Researcher: The target is a DUF7716 domain-containing protein from Paenibacillus, possibly just one domain of it: MDKLLKFEEVLLYSNKFSWADSLFLPVSKDWSISSYCAVLNMDDLEDDEELPQFALENNLIYALNMSDVQDMVKNAKEQRPELSVFELFDAFLYYYQNDAFMLFE

The starting design is a 74-residue minibinder: MFAEIMFALRNGDFEEAQRLLEELKKRFPGKEEYIEKFQYKLKNLARLASSEEERQEIIDKLGRAFERLEAILQ

This is the structural model for those sequences.
Amino acid sequence: MDKLLKFEEVLLYSNKFSWADSLFLPVSKDWSISSYCAVLNMDDLEDDEELPQFALENNLIYALNMSDVQDMVKNAKEQRPELSVFELFDAFLYYYQNDAFMLFE
Amino acid sequence: MFAEIMFALRNGDFEEAQRLLEELKKRFPGKEEYIEKFQYKLKNLARLASSEEERQEIIDKLGRAFERLEAILQ
């Protein structure tokens, strides 16, 4: 069932989502832990479709595959086992912007 | 084989990159899921290029992601 989620929920519970799904965040790109987002599967898209209809209807854009989000969260927790959701968000933004894991040194 | 895949990605030949990635899976039994995750990223990002500038950005992201995959496999 496609539904809007709070981004903090996805960051905190990333392992509850399929690695084969994708994260969609608001087109405005003023993202925060409170942003509404969606975790959607892209396998059923027709060849002429770029985005799932649910994403289009809710003004969301593709951000990352959930496998990337899961890898980012795993890496962050390996560096710091106790991270706040705000620290996870900072690590997410770094990963999204740089295609690399943020270092918490 | 890694160089061949990177070359295909850099030229935007995503079909060839996918073909080579399928062959790569045969060389790394037990690590296929890492390659499959990259293939899924490639599939999803390939849909999103709507301009030459966006296409180059996607190619650059895929190149960096492939370097991380390469490090995991070796």

What does the site look like?

Modeller: Every structure and binding effect here is computed, not measured. The binder's third helix lies across target Trp19, Met42 and Tyr62, among acidic residues such as Asp43 and Asp68. Its fourth helix reaches target Tyr95 and Asp99. Each mutant is compared with the baseline, the best design so far.

Researcher: Does the binder mutation R47E help or hurt?

Modeller: It hurts predicted binding, so the baseline stays. Arg47, in the third helix, rests against target Leu45 and hydrogen bonds to the backbone of target Glu46 and Glu49. The mutant has no reliable pose. Glutamate cannot donate those bonds, and this acidic loop probably repels it.

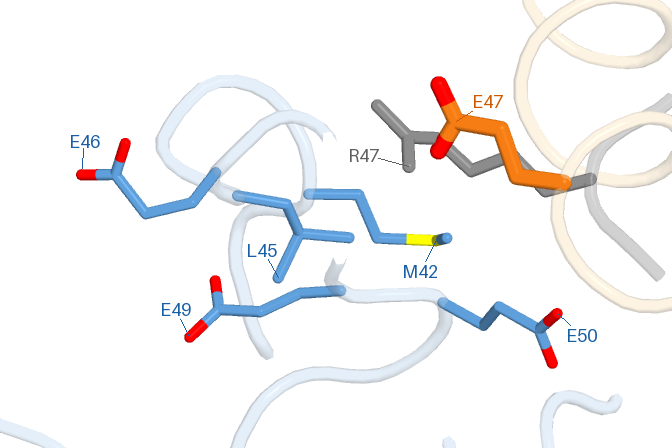
R47E near target Leu45, Glu46 and Glu49, with the old side chain gray, the new one orange and target residues blue. The close-ups each come from a single predicted structure, whose polar contacts are dashed; the description keeps to bonds found in a majority of the models.

Researcher: Any binding benefit from L48F/E57I?

Modeller: Yes, a predicted benefit, and both mutations carry forward. Leu48 touches only target Tyr62, whereas the larger Phe48 also reaches target Met42, Glu50 and Leu51. Position 57, in the fourth helix, has no lasting target contact either way, and binder Lys61 loses a hydrogen bond to the target's Tyr96 backbone. Broader packing is the likely gain, though this pair doesn't isolate it.

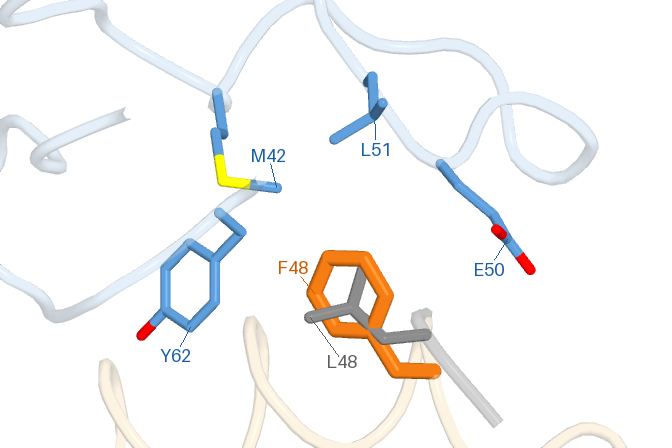
L48F beside target Met42, Glu50, Leu51 and Tyr62.

Researcher: How does predicted affinity change with K41I/K61N/R68H?

Modeller: It falls sharply, and the mutant is dropped. In the baseline, Lys41 forms a salt bridge with target Asp68, Lys61 forms one with target Asp99, and Arg68 hydrogen bonds to target Tyr95 and the Asp99 backbone. The mutant cannot be placed with confidence. Removing three positive charges facing an acidic surface is a plausible cause, but no single mutation can be blamed.

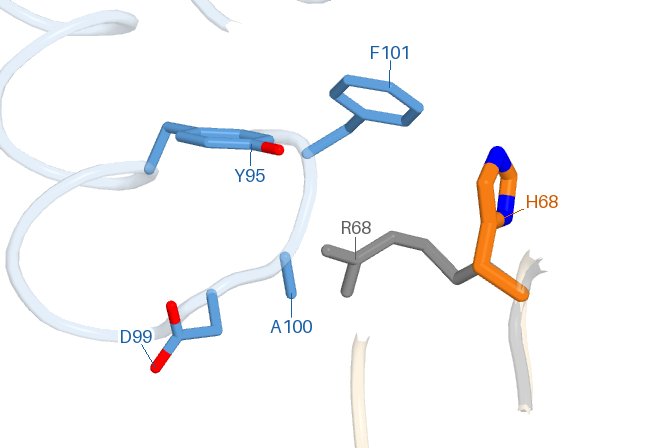
R68H, laid onto the earlier design's pose, near target Tyr95, Asp99 and Ala100.

Researcher: Good or bad for binding: Y40K?

Modeller: Good, in the prediction, and it becomes the baseline. Tyr40, in the third helix, contacts target Trp19 and hydrogen bonds to target Asp43 and the Ala20 backbone. Lys40 still touches Ala20 and forms a salt bridge with Asp43, while binder Lys43 loses its own bridge to that aspartate. Charge pairing from position 40 apparently outweighs the ring's contacts.

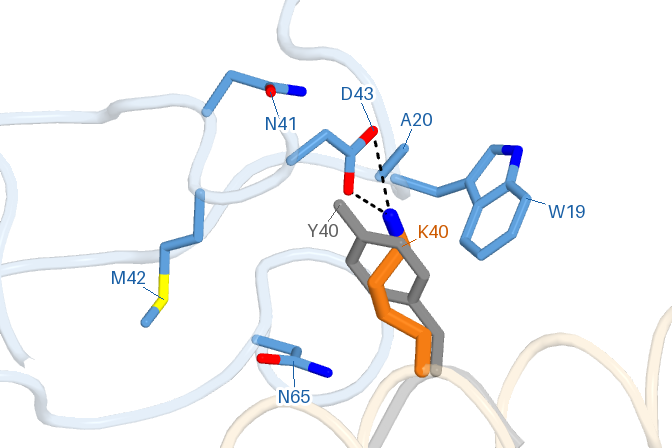
Y40K near target Trp19, Ala20 and Asp43.

Researcher: Does L45Y help or hurt?

Modeller: It hurts predicted binding badly, so Leu45 stays. This binder leucine, in the third helix, sits against target Tyr62. With tyrosine there, no dependable pose emerges. The space may be too tight for a bulkier ring with a polar tip.

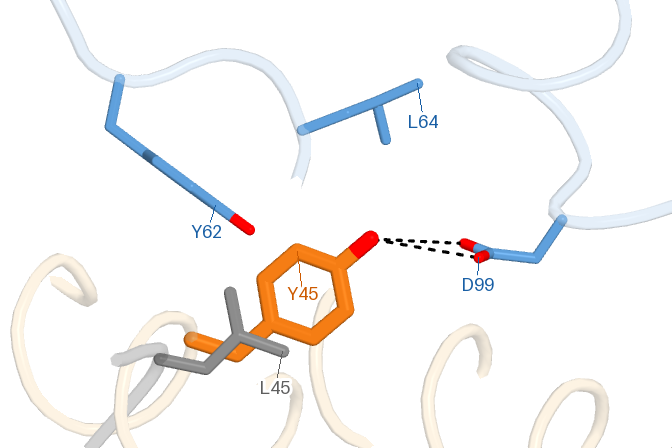
L45Y beside target Tyr62, Leu64 and Asp99.

Researcher: Does binding gain anything from S50K?

Modeller: Yes, a gain is predicted, and the mutation is kept. Ser50, in the loop after the third helix, has no steady contact, while the longer Lys50 reaches target Glu50. No salt bridge appears, though positive charge near that acidic loop may still contribute.

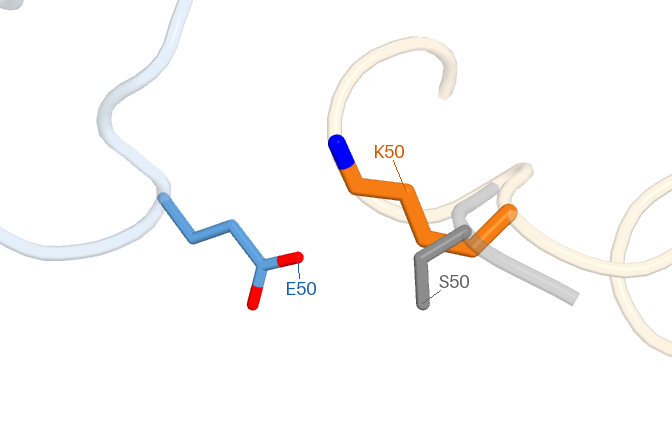
S50K beside target Glu50.

Researcher: Describe the change in predicted affinity from R64M.

Modeller: It falls, so the baseline is unchanged. Arg64, in the fourth helix, both lies against target Asp99 and forms a salt bridge with it. Methionine preserves the contact but has no charge, which suggests that the bridge is what matters.

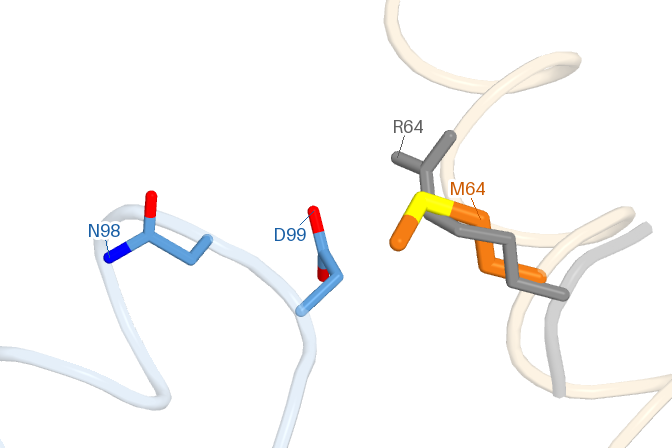
R64M near target Asn98 and Asp99.

Researcher: Is K40Y/R64Y good or bad for binding?

Modeller: Bad, as modelled, and neither mutation is kept. Tyr40 regains target Trp19 but has a hydrogen bond to target Asp43 in place of the salt bridge. Tyr64 touches target Asp99 without pairing with its charge. Both losses fit the earlier mutants, although their shares can't be separated.

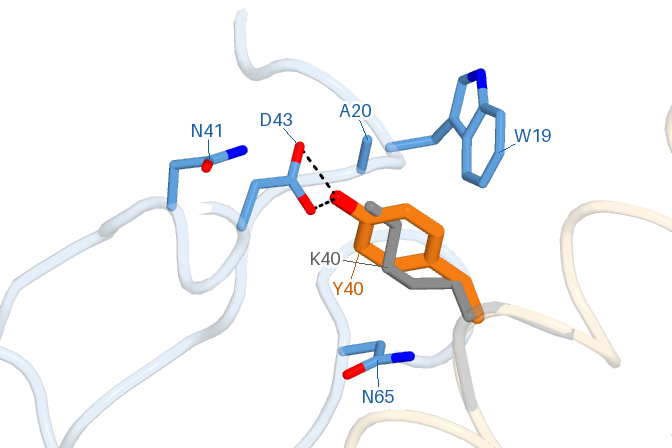
K40Y near target Trp19, Ala20 and Asp43.

Researcher: Does K41Y help or hurt?

Modeller: It hurts greatly in the prediction, and Lys41 remains. Tyrosine cannot reproduce the salt bridge from the third helix to target Asp68, and the mutant's placement becomes uncertain. With only one mutation, this points to Lys41 itself, whether for its charge or its slender shape.

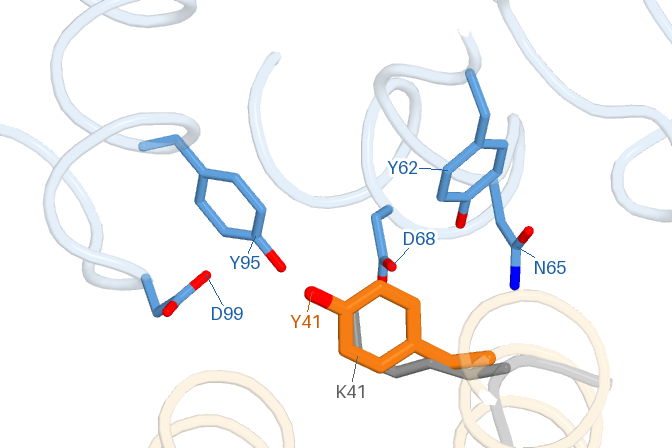
K41Y near target Tyr62, Asn65 and Asp68.

Researcher: Any binding benefit from L45K?

Modeller: None. It's a large predicted liability and is discarded. Binder Leu45 gives target Tyr62 a nonpolar partner, and lysine leaves no trustworthy pose. Since tyrosine also fares poorly, this spot seems to need a compact hydrophobic side chain, despite the acidic residues around the site.

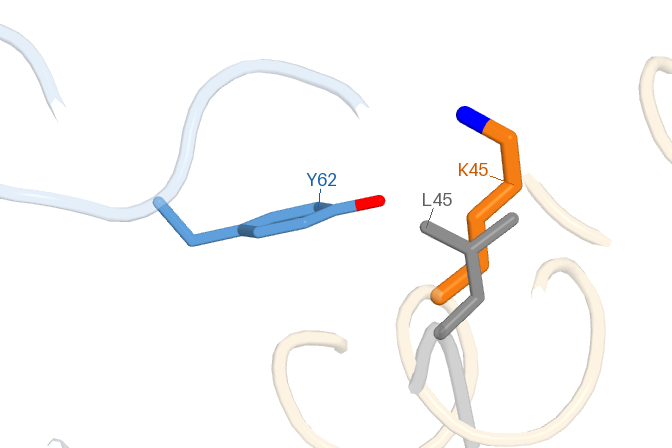
L45K beside target Tyr62.

Researcher: What happens to predicted affinity with R64L?

Modeller: It drops, so Arg64 stays. Leucine touches target Asp99 but gives up the salt bridge, and binder Arg47 also loses a hydrogen bond to the target's Leu45 backbone. As with methionine, contact alone seems a poor substitute for charge.

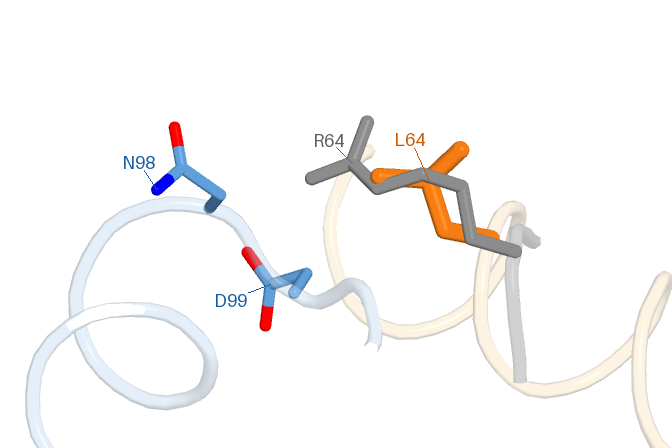
R64L near target Asn98 and Asp99.

Researcher: Good or bad for binding: F48L?

Modeller: Very bad, by the prediction, so Phe48 is retained. Going back to leucine gives up target Met42, Glu50 and Leu51, leaving only Tyr62. Because binder Ile57 is still present, this isolates position 48 and supports the idea that the ring's wider reach drove the earlier gain.

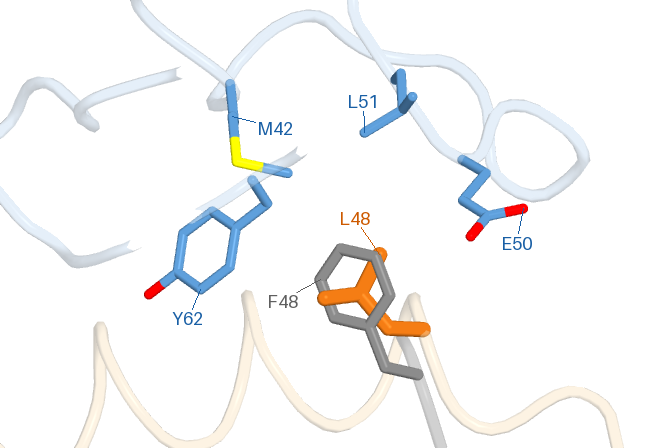
F48L beside target Met42, Glu50, Leu51 and Tyr62.

Researcher: Does F7A/A65S/E70M help or hurt?

Modeller: It helps predicted binding, and all three join the baseline. Position 7 is in the first helix, and 65 and 70 are in the fourth. None has a steady target contact before or after, and binder Arg47 loses its bond to the target's Leu45 backbone. The contacts don't explain the gain or single out a mutation.

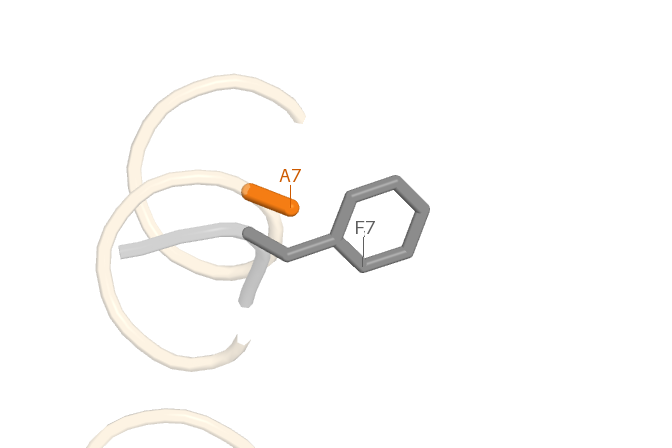
F7A, with no target residue close enough to draw.

Researcher: Is there a binding benefit from K26A?

Modeller: No benefit and no harm are predicted, so the baseline stands. Neither lysine nor alanine engages the target from this position in the second helix. Binder Lys61 stops packing against target Asp99, with little apparent cost.

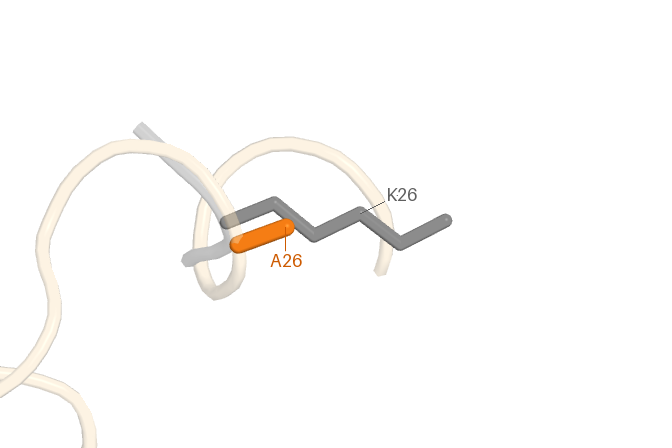
K26A, with no target residue near enough to show.

Researcher: Describe the change in predicted affinity from Y34D.

Modeller: It rises, and the mutation carries forward. Neither residue at this third-helix position holds a target contact. However, the neighbouring binder Glu33 now meets target Trp19, while binder Lys61 loses its packing against target Asp99. A small local adjustment could be responsible, but any such effect is indirect.

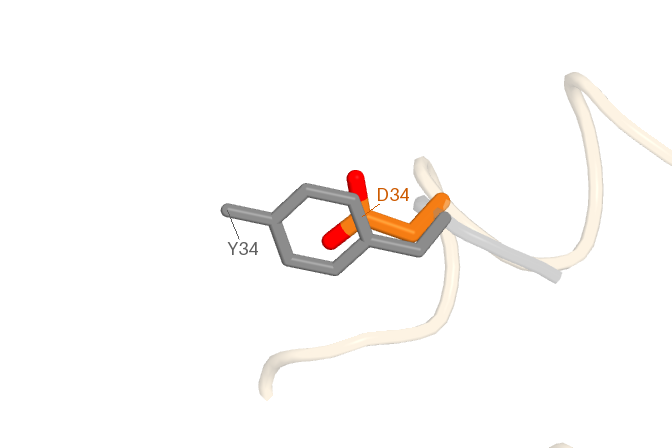
Y34D, with no target residue within drawing range.

Researcher: Is K40S/N44R good or bad for binding?

Modeller: Very bad, as computed, and both are dropped. Ser40 gives up the salt bridge to target Asp43 and only grazes target Trp19 and Asn65. Arg44 picks up Asp43, bonds to the target's Ala20 backbone and keeps contact with Met42, but loses Asn44's hydrogen bonds to target Ser22 and Asn65. The new bridge evidently doesn't compensate, though either mutation could carry the cost.

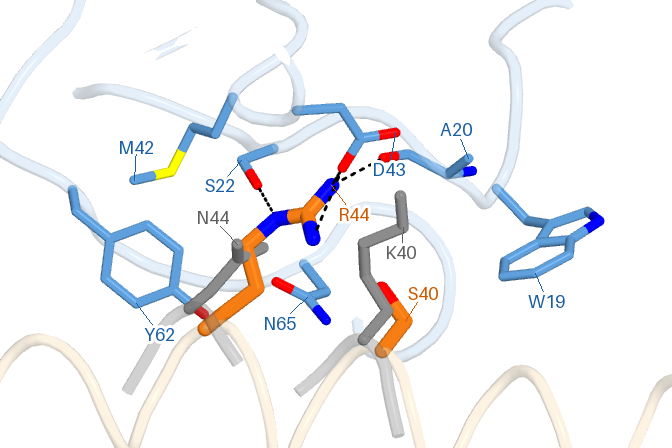
N44R and K40S near target Ala20, Ser22, Met42, Asp43 and Asn65.

Researcher: Does K41W help or hurt?

Modeller: It hurts predicted binding severely, so the baseline stays. Lys41 lies against target Asp68 and pairs with its charge, whereas the tryptophan mutant has no convincing pose. Every replacement tried here, alone or in combination, removes the charge and fares badly, although bulk may contribute too.

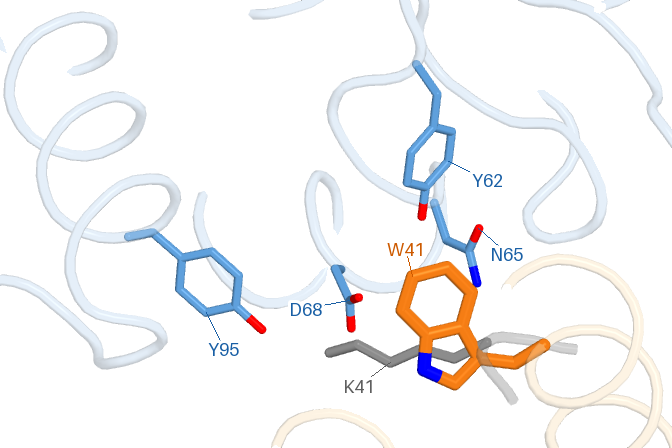
K41W near target Tyr62, Asn65 and Asp68.

Researcher: Which design is best overall?

Modeller: The one carrying F7A/Y34D/Y40K/L48F/S50K/E57I/A65S/E70M, with a confidently modelled interface and far better predicted binding than the start: MFAEIMAALRNGDFEEAQRLLEELKKRFPGKEEDIEKFQKKLKNLARFAKSEEERQIIIDKLGRSFERLMAILQ

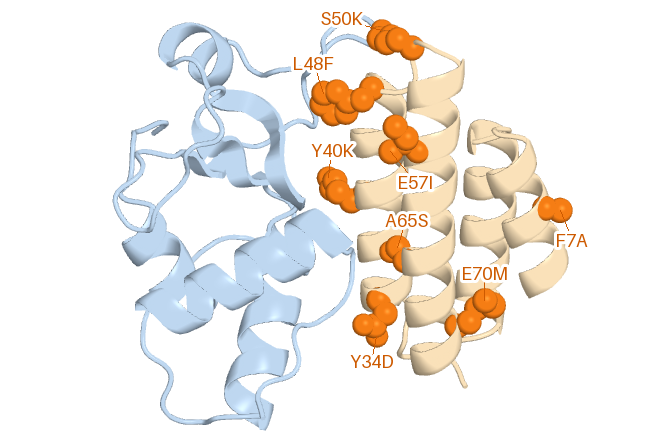
The final complex, with the target pale blue, the binder pale orange and side chains that differ from the start as orange spheres.

Researcher: What does this target want from a binder?

Modeller: The predictions favor a nonpolar patch surrounded by positive charges. Against target Tyr62, they prefer a compact leucine at binder position 45 and phenylalanine at 48, whose ring also reaches target Glu50.

Around that patch, they favor binder Lys40 for target Asp43, Lys41 for Asp68, Arg64 for Asp99, Arg47 for the backbone of the acidic loop, and Lys50 beside Glu50. Binder Asn44, bonded to target Ser22 and Asn65, also looks worth keeping, as do Lys61 and Arg68 by target Asp99, though these are changed only in combinations. Binder Glu33 and Lys37 cover target Trp19, but their own contributions are untested.

The changes to avoid, on these predictions, are an acid at 47, aromatics at 41, uncharged replacements at 64, tyrosine or lysine at 45, and shrinking 48 to leucine. Positive charge seems to pay where it has a suitable partner, and not at the expense of the nonpolar contact with target Tyr62.